Researcher: The surface our antibody Fv covers is a patch of loops and helix on a RING-type E3 ubiquitin transferase from Selaginella moellendorffii.

The target sequence is MDSVVLPLELYSVRERGREECPICLGEFGDGQEVTVLPKCKHFYHRDCLSSWLFRQPTCPLCRCSLRHEPTELKRL

The starting design is VH: EVQLVESGGGLVQPGGSLRLSCAASGFTSTSAKIHWVRQAPGKGLEWVGWIRPDDGDKDYADSVKGRFTISADTSKNTAYLQMNSLRAEDTAVYYCARRDGPLEYWGQGTLVTVSS VL: DIQMTQSPSSLSASVGDRVTITCRASQDIIFLLAWYQQKPGKAPKLLIYSTFLLQSGVPSRFSGSGSGTDFTLTISSLQPEDFATYYCQQVLSYPYTFGQGTKVEIK

In silico complex, binder last:
Amino acid sequence: MDSVVLPLELYSVRERGREECPICLGEFGDGQEVTVLPKCKHFYHRDCLSSWLFRQPTCPLCRCSLRHEPTELKRL
Amino acid sequence: EVQLVESGGGLVQPGGSLRLSCAASGFTSTSAKIHWVRQAPGKGLEWVGWIRPDDGDKDYADSVKGRFTISADTSKNTAYLQMNSLRAEDTAVYYCARRDGPLEYWGQGTLVTVSS
Amino acid sequence: DIQMTQSPSSLSASVGDRVTITCRASQDIIFLLAWYQQKPGKAPKLLIYSTFLLQSGVPSRFSGSGSGTDFTLTISSLQPEDFATYYCQQVLSYPYTFGQGTKVEIK
């Protein structure tokens, strides 16, 4: 469980608007590393989500299990 | 160094007004929300409201809506809490708090006493 | 508004004791709960966010657990600097309400 590689996307305020990471409550800024969960499409700072998944393998917002996540998360 | 400093507290009569300032320095982001939190003497913490300085978006606790106004001056890196129609229950230490990246910073607070 | 109720209101403990403080929300807040420490005359200090996650610089003797409506802050081995008042706060929705606090005193 400790080898999950999270996909990287760089945040764009122009494209996604002004949002806060639900994990840390920090605002997403341009160029920050984020991960978008493929199933529920919720997104988080990459480091915040990594810390969260170490404790619990679920989406922080909707509690969807990541146990059956697409192989792209595991392969990365 | 990152710092928040509240000022403007003092003694005021019921029904009076007072303006608090929250001056920020050393932050790498100047657009993060600034929260106001108060603590009555010997009591717990109460969230008062927030402002996002660059677009002016804001919200208030019901206990202060219509009496308090939060504003910001981005050129001075300062947020303000205008308190009107003050009541005895508004007596508290008033803190401001703000994030810079993963870290949360608080000022040391300013005391407002509302007393006849 | 979401009400946050802490237990106990106060406790006495000795250095080295395991201390647990509980916080109950009046409705499901998922995991959107923070824990703060406050010493007399000082501003609160964030210890834990998102129920489990330690803020940078917080000692590992602090831990959080729970979900939904029932949450726990644990200090595994109390140190002299841990005598303080502890608050939980829900951050699901405004107003971001705090518990009434738990004072941890030296026995």

Modeller: Nothing here is measured: structures are computed, and each effect is judged from the predicted interface. H: and L: mark the binder's heavy and light chains, numbered sequentially, and target residues have no prefix. Each variant builds on the best design so far, and only improvements are kept.

Researcher: H:Arg52 lies against the like-charged Arg18, L:Ile30 against Arg63 and L:Phe31 against Trp52. Would H:R52M, L:I30V and L:F31Y be an upgrade for binding?

Modeller: No, the prediction is more of a wash. Methionine meets Arg18 and Glu27, valine adds Leu61, and tyrosine adds Gln56 and Pro60. The broader contact brings no evident net gain.

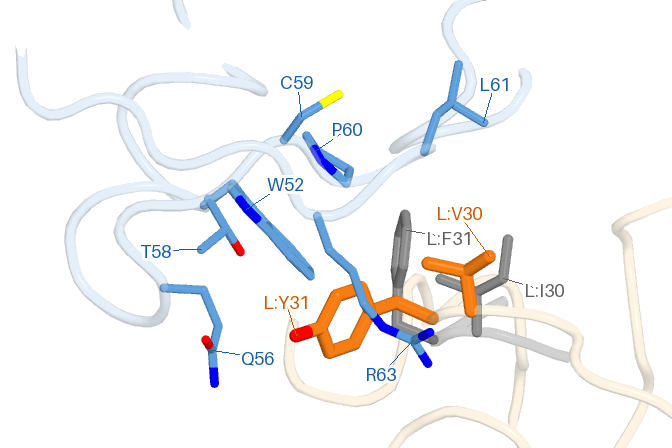
L:F31Y and L:I30V near Trp52, Pro60 and Arg63, with old side chains gray, new ones orange and target residues blue. Only one of the repeated predictions is pictured each time, with dashes for its possible hydrogen bonds; only those that persist from model to model count as bonds in the text.

Researcher: H:Ala32 grazes Glu27, H:Asp54 pairs with Arg18, and L:Phe52 rests on Trp52, Arg55 and Gln56. Do H:A32K, H:D54E and L:F52H sacrifice binding strength?

Modeller: Yes, predicted strength falls sharply. No reliable binding arrangement emerges, so contacts cannot tell us which replacement is responsible.

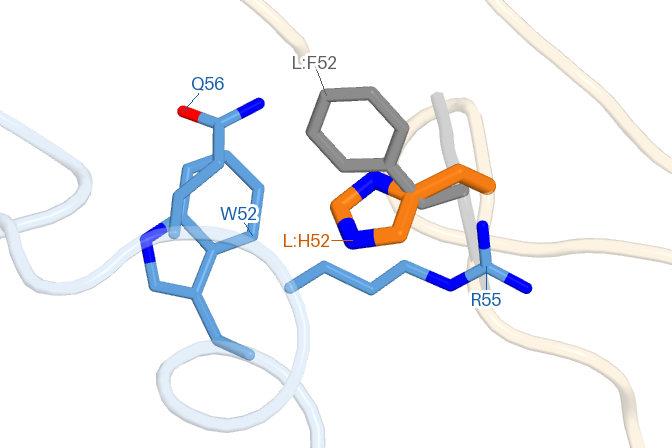
L:F52H with Trp52, Arg55 and Gln56.

Researcher: H:Lys33 forms a salt bridge with Glu20, and L:Phe31 touches Trp52. With H:K33Y and L:F31Y, is binding less or more avid?

Modeller: Far less avid, as modelled, and again the antibody has no convincing placement. L:F31Y appeared tolerable earlier, so suspicion falls on losing the lysine's charge pairing.

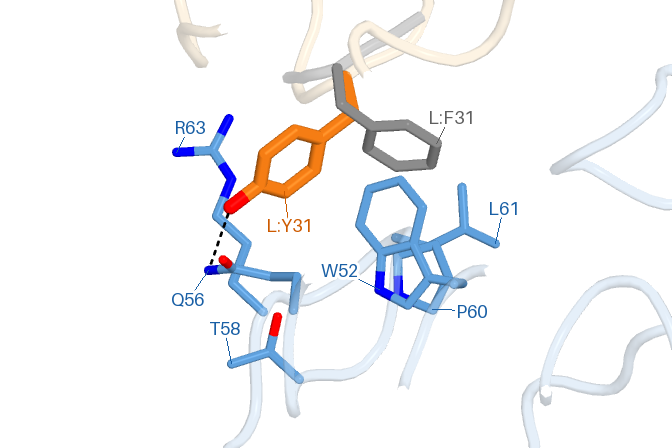
L:F31Y near Trp52, Gln56 and Pro60.

Researcher: H:Asp55 pairs with Arg18, while H:Gly101 in CDR-H3 has no lasting contact. Suppose we swap in H:D55G and H:G101H. Is that an upgrade?

Modeller: Yes, a predicted upgrade, and both carry forward. Histidine lies against Cys24 and His45 and hydrogen-bonds to Asp47, while H:Arg52 gains a salt bridge with Glu27. These gains plausibly outweigh the lost Arg18 pairing.

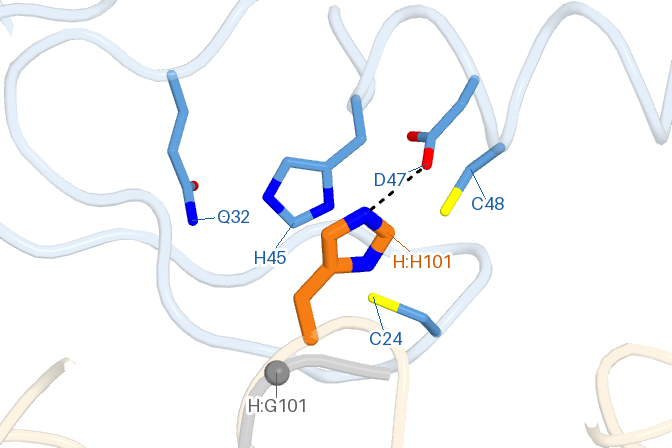
H:G101H with Cys24, His45 and Asp47.

Researcher: H:Lys33 holds Glu20, L:Ile30 touches Arg63, and the framework residue L:Tyr49 covers Ile23 and Cys24. Do H:K33T, L:I30V and L:Y49R cost strength?

Modeller: Yes, the computed loss is large. Valine keeps its contact, but threonine and arginine only skim the target. Losing the salt bridge, the aromatic cover or both probably explains it.

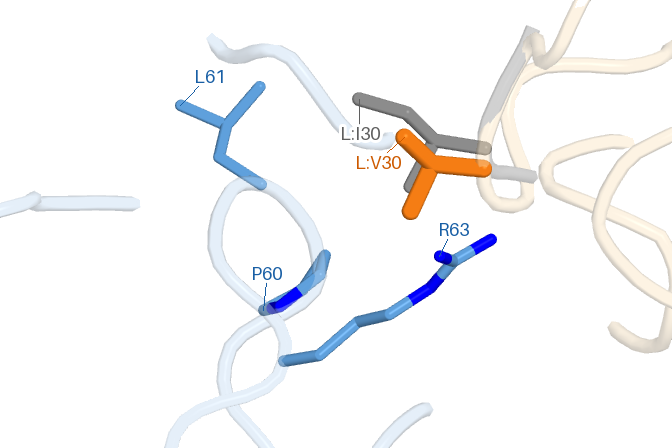
L:I30V near Pro60, Leu61 and Arg63.

Researcher: H:Arg52 now pairs with Glu27, and L:Asp28 with Arg63. Would H:R52S with L:D28Y bind less or more avidly?

Modeller: Less avidly, in the prediction. Serine loses touch with the target, and tyrosine offers Arg63 only a hydrogen bond. Giving up two salt bridges is a likely cause.

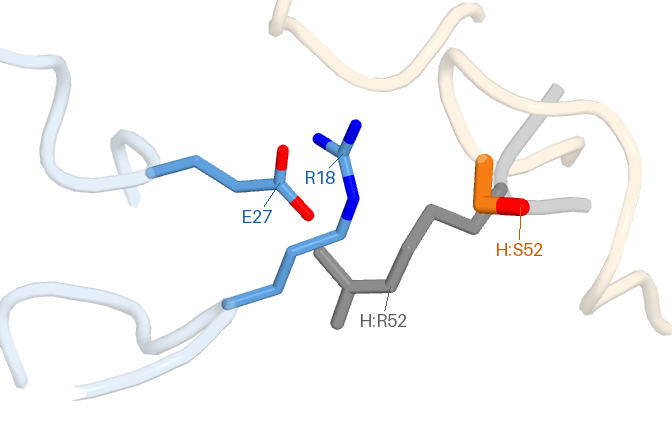
H:R52S with Arg18 and Glu27.

Researcher: L:Leu32 brushes Pro22, and L:Tyr49 sits on Ile23 and Cys24. Would L:L32K with L:Y49F be an upgrade?

Modeller: Yes, binding is expected to improve, so both stay. Lysine hydrogen-bonds to the Pro22 backbone, and phenylalanine keeps the ring's contacts without the hydroxyl. The new bond may help, though neither replacement is isolated. L:Asp28 loses its Arg63 bridge, which suggests that pairing is dispensable.

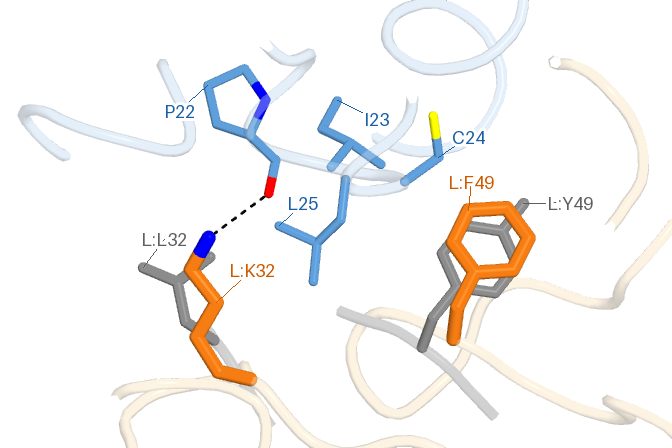
L:Y49F and L:L32K with Pro22, Ile23 and Cys24.

Researcher: H:Pro102 hardly reaches Asp47, and L:Ser50 hydrogen-bonds to the Ile23 backbone. Do H:P102V and L:S50T sacrifice strength?

Modeller: Yes, predicted strength drops. Threonine keeps the bond and adds Trp52, while valine makes no stable contact. The contacts explain little, though proline may help shape CDR-H3.

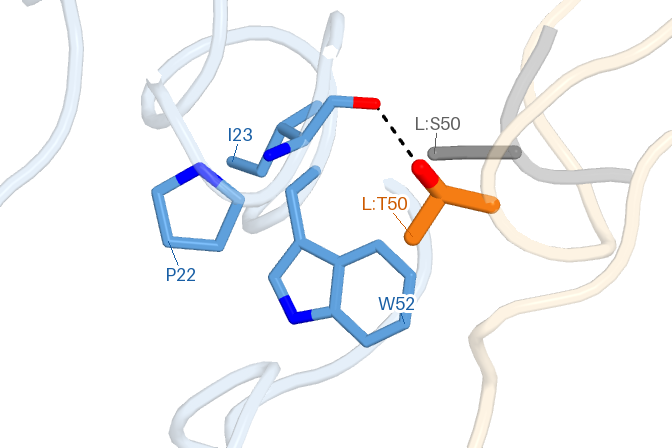
L:S50T with Pro22, Ile23 and Trp52.

Researcher: H:Ala32 is just within reach of Glu27, and L:Leu53 nestles against Ser51 and Trp52. Is the variant with H:A32F and L:L53R less or more avid?

Modeller: Much less, by the prediction. Phenylalanine gains nothing, and arginine bonds to the Asp47 backbone but leaves Trp52. H:Lys33 also stops packing against Glu20. Losing nonpolar cover on the tryptophan may contribute.

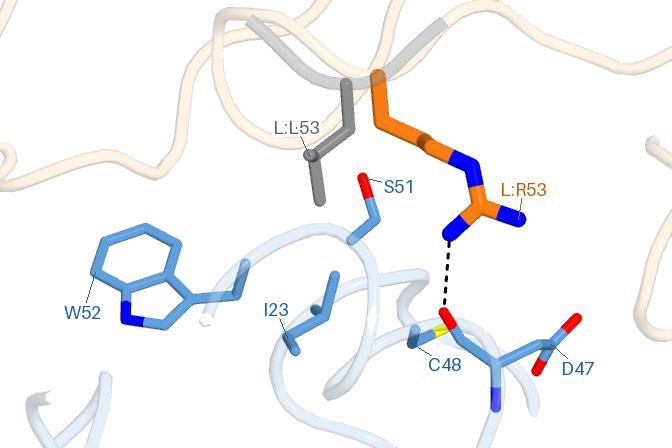
L:L53R with Asp47, Ser51 and Trp52.

Researcher: H:Ala32 borders Glu27, H:His101 hydrogen-bonds to His45 and Asp47, and L:Phe52 spans Trp52, Arg55 and Gln56. Would H:A32L, H:H101Y and L:F52Q be an upgrade?

Modeller: No, a large predicted downgrade. Leucine packs against Glu27, tyrosine adds Cys48 but loses both hydrogen bonds, and glutamine lets go of Gln56. The lost bonds and the missing ring at L:52 could each matter.

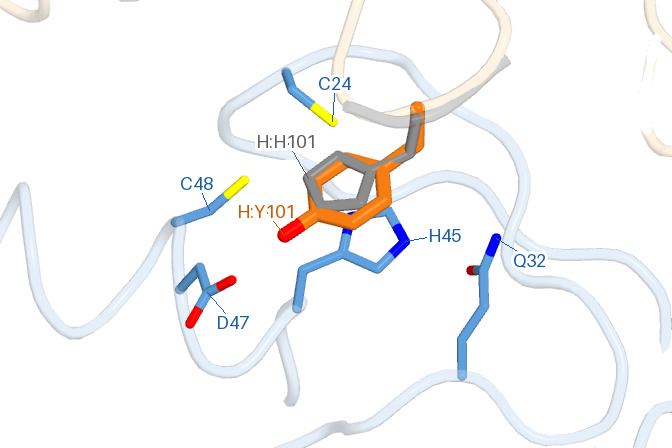
H:H101Y with Cys24, His45, Asp47 and Cys48.

Researcher: H:Arg99 lies along Cys24 and Gly26, bonding to the Cys24 backbone, and L:Phe52 covers Trp52, Arg55 and Gln56. Do H:R99S and L:F52Y give up strength?

Modeller: Yes, modelled binding weakens. Tyrosine keeps the packing, trading a backbone bond with Arg55 for a bond to Gln56. Serine scarcely reaches the target and H:His101 slips off Cys24, so the shortened side chain seems the likelier cause.

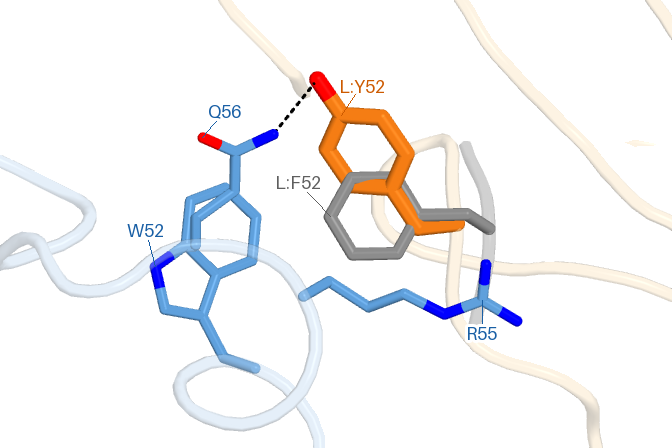
L:F52Y with Trp52, Arg55 and Gln56.

Researcher: H:His101 contacts Cys24, His45 and Asp47, and H:Pro102 skims Asp47. Do H:H101Y and H:P102R make binding less or more avid?

Modeller: Less avid, as computed. Tyrosine bonds to Asp47, and arginine adds a salt bridge there and touches Cys24 and Cys48. But tyrosine and H:Arg99 both lose packing against Cys24, so the new contacts may come at the expense of the loop's fit.

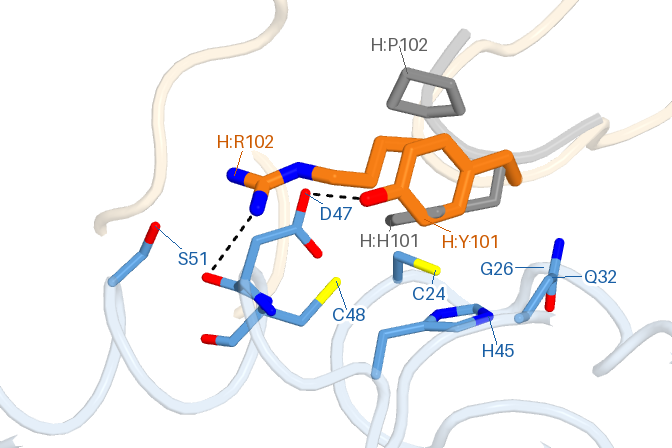
H:H101Y and H:P102R with Cys24, His45, Asp47 and Cys48.

Researcher: H:Leu103 and H:Glu104 make no consistent contact, and L:Ile30 grazes Arg63. Suppose we introduce H:L103K, H:E104H and L:I30L. An upgrade?

Modeller: Yes, a predicted upgrade, and all three are kept. None gains a contact. Elsewhere, H:Ser31 bonds to Glu27 and H:Arg99 loses its Cys24 backbone bond. The contacts leave the gain unexplained, though an indirect effect on loop shape or charge is possible.

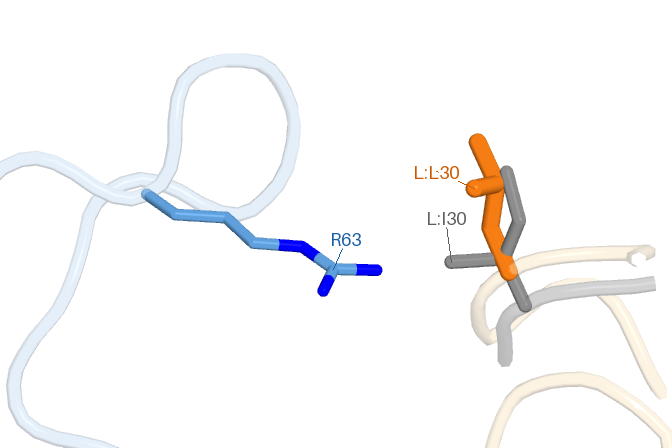
L:I30L with Arg63.

Researcher: H:Ser31 now hydrogen-bonds to Glu27, and L:Phe52 still lies over Trp52, Arg55 and Gln56. Do H:S31N and L:F52E sacrifice strength?

Modeller: Yes, a great deal in the prediction. Glutamate pairs with Arg55 but abandons Trp52 and Gln56, while asparagine and the H:Ala32 backbone lose their bonds to Glu27. One salt bridge apparently cannot repay those losses.

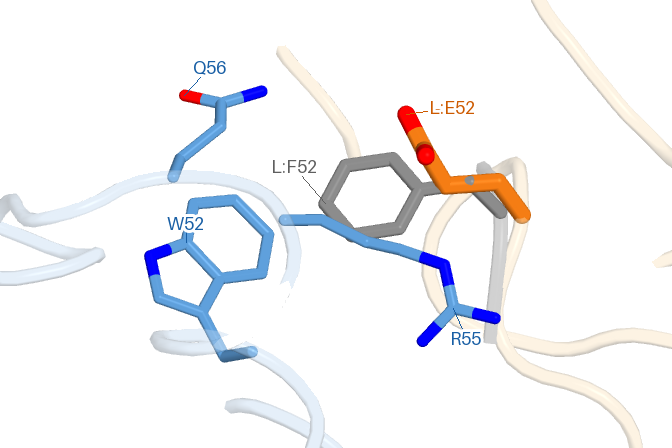
L:F52E with Trp52, Arg55 and Gln56.

Researcher: With H:Ser31 bonded to Glu27 and L:Leu53 against Ser51 and Trp52, would H:S31T plus L:L53A bind less or more avidly?

Modeller: Far less avidly, the model suggests. Threonine preserves the bond, but alanine only brushes Ser51. That points to lost hydrophobic packing on Trp52.

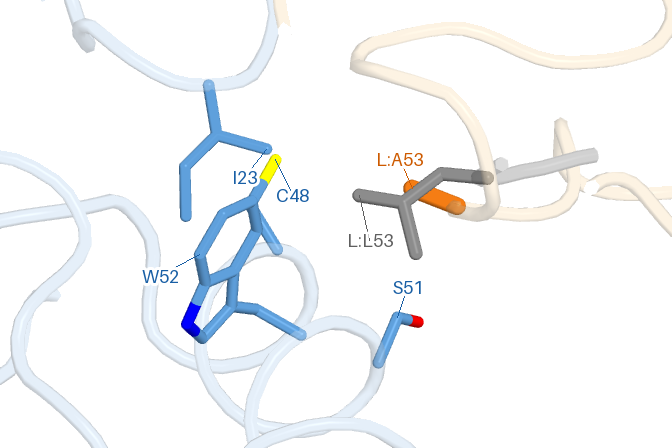
L:L53A with Ser51 and Trp52.

Researcher: L:Phe52 meets Trp52, Arg55 and Gln56, and L:Leu53 meets Ser51 and Trp52. Would L:F52W with L:L53Y be an upgrade?

Modeller: No, a computed downgrade. Tryptophan exchanges Gln56 for Ser51, and tyrosine adds Ile23, Cys48 and backbone hydrogen bonds. However, H:Ser31 and H:Ala32 lose their bonds to Glu27, so the larger rings may shift the whole antibody.

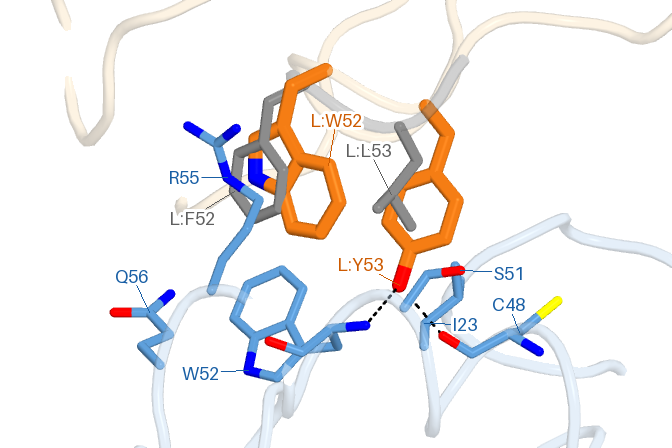
L:L53Y and L:F52W with Cys48, Ser51, Trp52 and Arg55.

Researcher: H:Arg52 pairs with Glu27 close to Arg18, and L:Phe49 covers Ile23 and Cys24. Do H:R52V and L:F49L cost strength?

Modeller: Yes, the expected loss is large. Valine no longer engages the target, and leucine retains only Cys24. Both the missing salt bridge and the uncovered Ile23 are plausible causes.

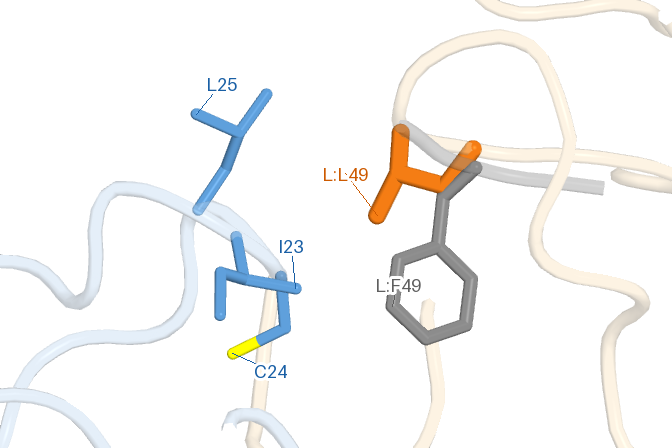
L:F49L with Ile23, Cys24 and Leu25.

Researcher: Which design comes out best, and what does this target want?

Modeller: The best carries H:D55G, H:G101H, H:L103K, H:E104H, L:I30L, L:L32K and L:Y49F. Its modelled interface is confident, and its predicted binding is far better than at the start.

Its sequence is VH: EVQLVESGGGLVQPGGSLRLSCAASGFTSTSAKIHWVRQAPGKGLEWVGWIRPDGGDKDYADSVKGRFTISADTSKNTAYLQMNSLRAEDTAVYYCARRDHPKHYWGQGTLVTVSS VL: DIQMTQSPSSLSASVGDRVTITCRASQDILFKLAWYQQKPGKAPKLLIFSTFLLQSGVPSRFSGSGSGTDFTLTISSLQPEDFATYYCQQVLSYPYTFGQGTKVEIK

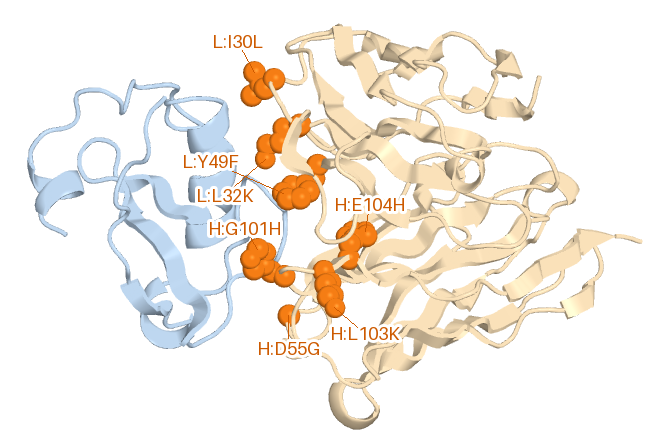
The whole final complex, with the target pale blue, the binder pale orange and side chains that differ from the start as orange spheres.

Modeller: Replacements came in groups, so individual roles remain inferences. On the heavy chain, the predictions favor complementary charges: H:Lys33 for Glu20, H:Arg52 for Glu27 and H:Asp54 for Arg18. They also favor a small hydrogen-bonding residue at H:31, the long H:Arg99 along Cys24 and Gly26, and H:His101 between Cys24, His45 and Asp47, followed by proline.

On the light chain, they favor well-fitted nonpolar cover: L:Phe49 on Ile23 and Cys24, and L:Phe31, L:Phe52 and L:Leu53 around Trp52. L:Lys32 and L:Ser50 supply hydrogen bonds to the Pro22 and Ile23 backbones.

They argue against removing H:Lys33, enlarging H:Ala32, shrinking L:Leu53, putting charges at L:49, L:52 or L:53, and adding bulk that gains local contacts while disturbing the rest of the interface.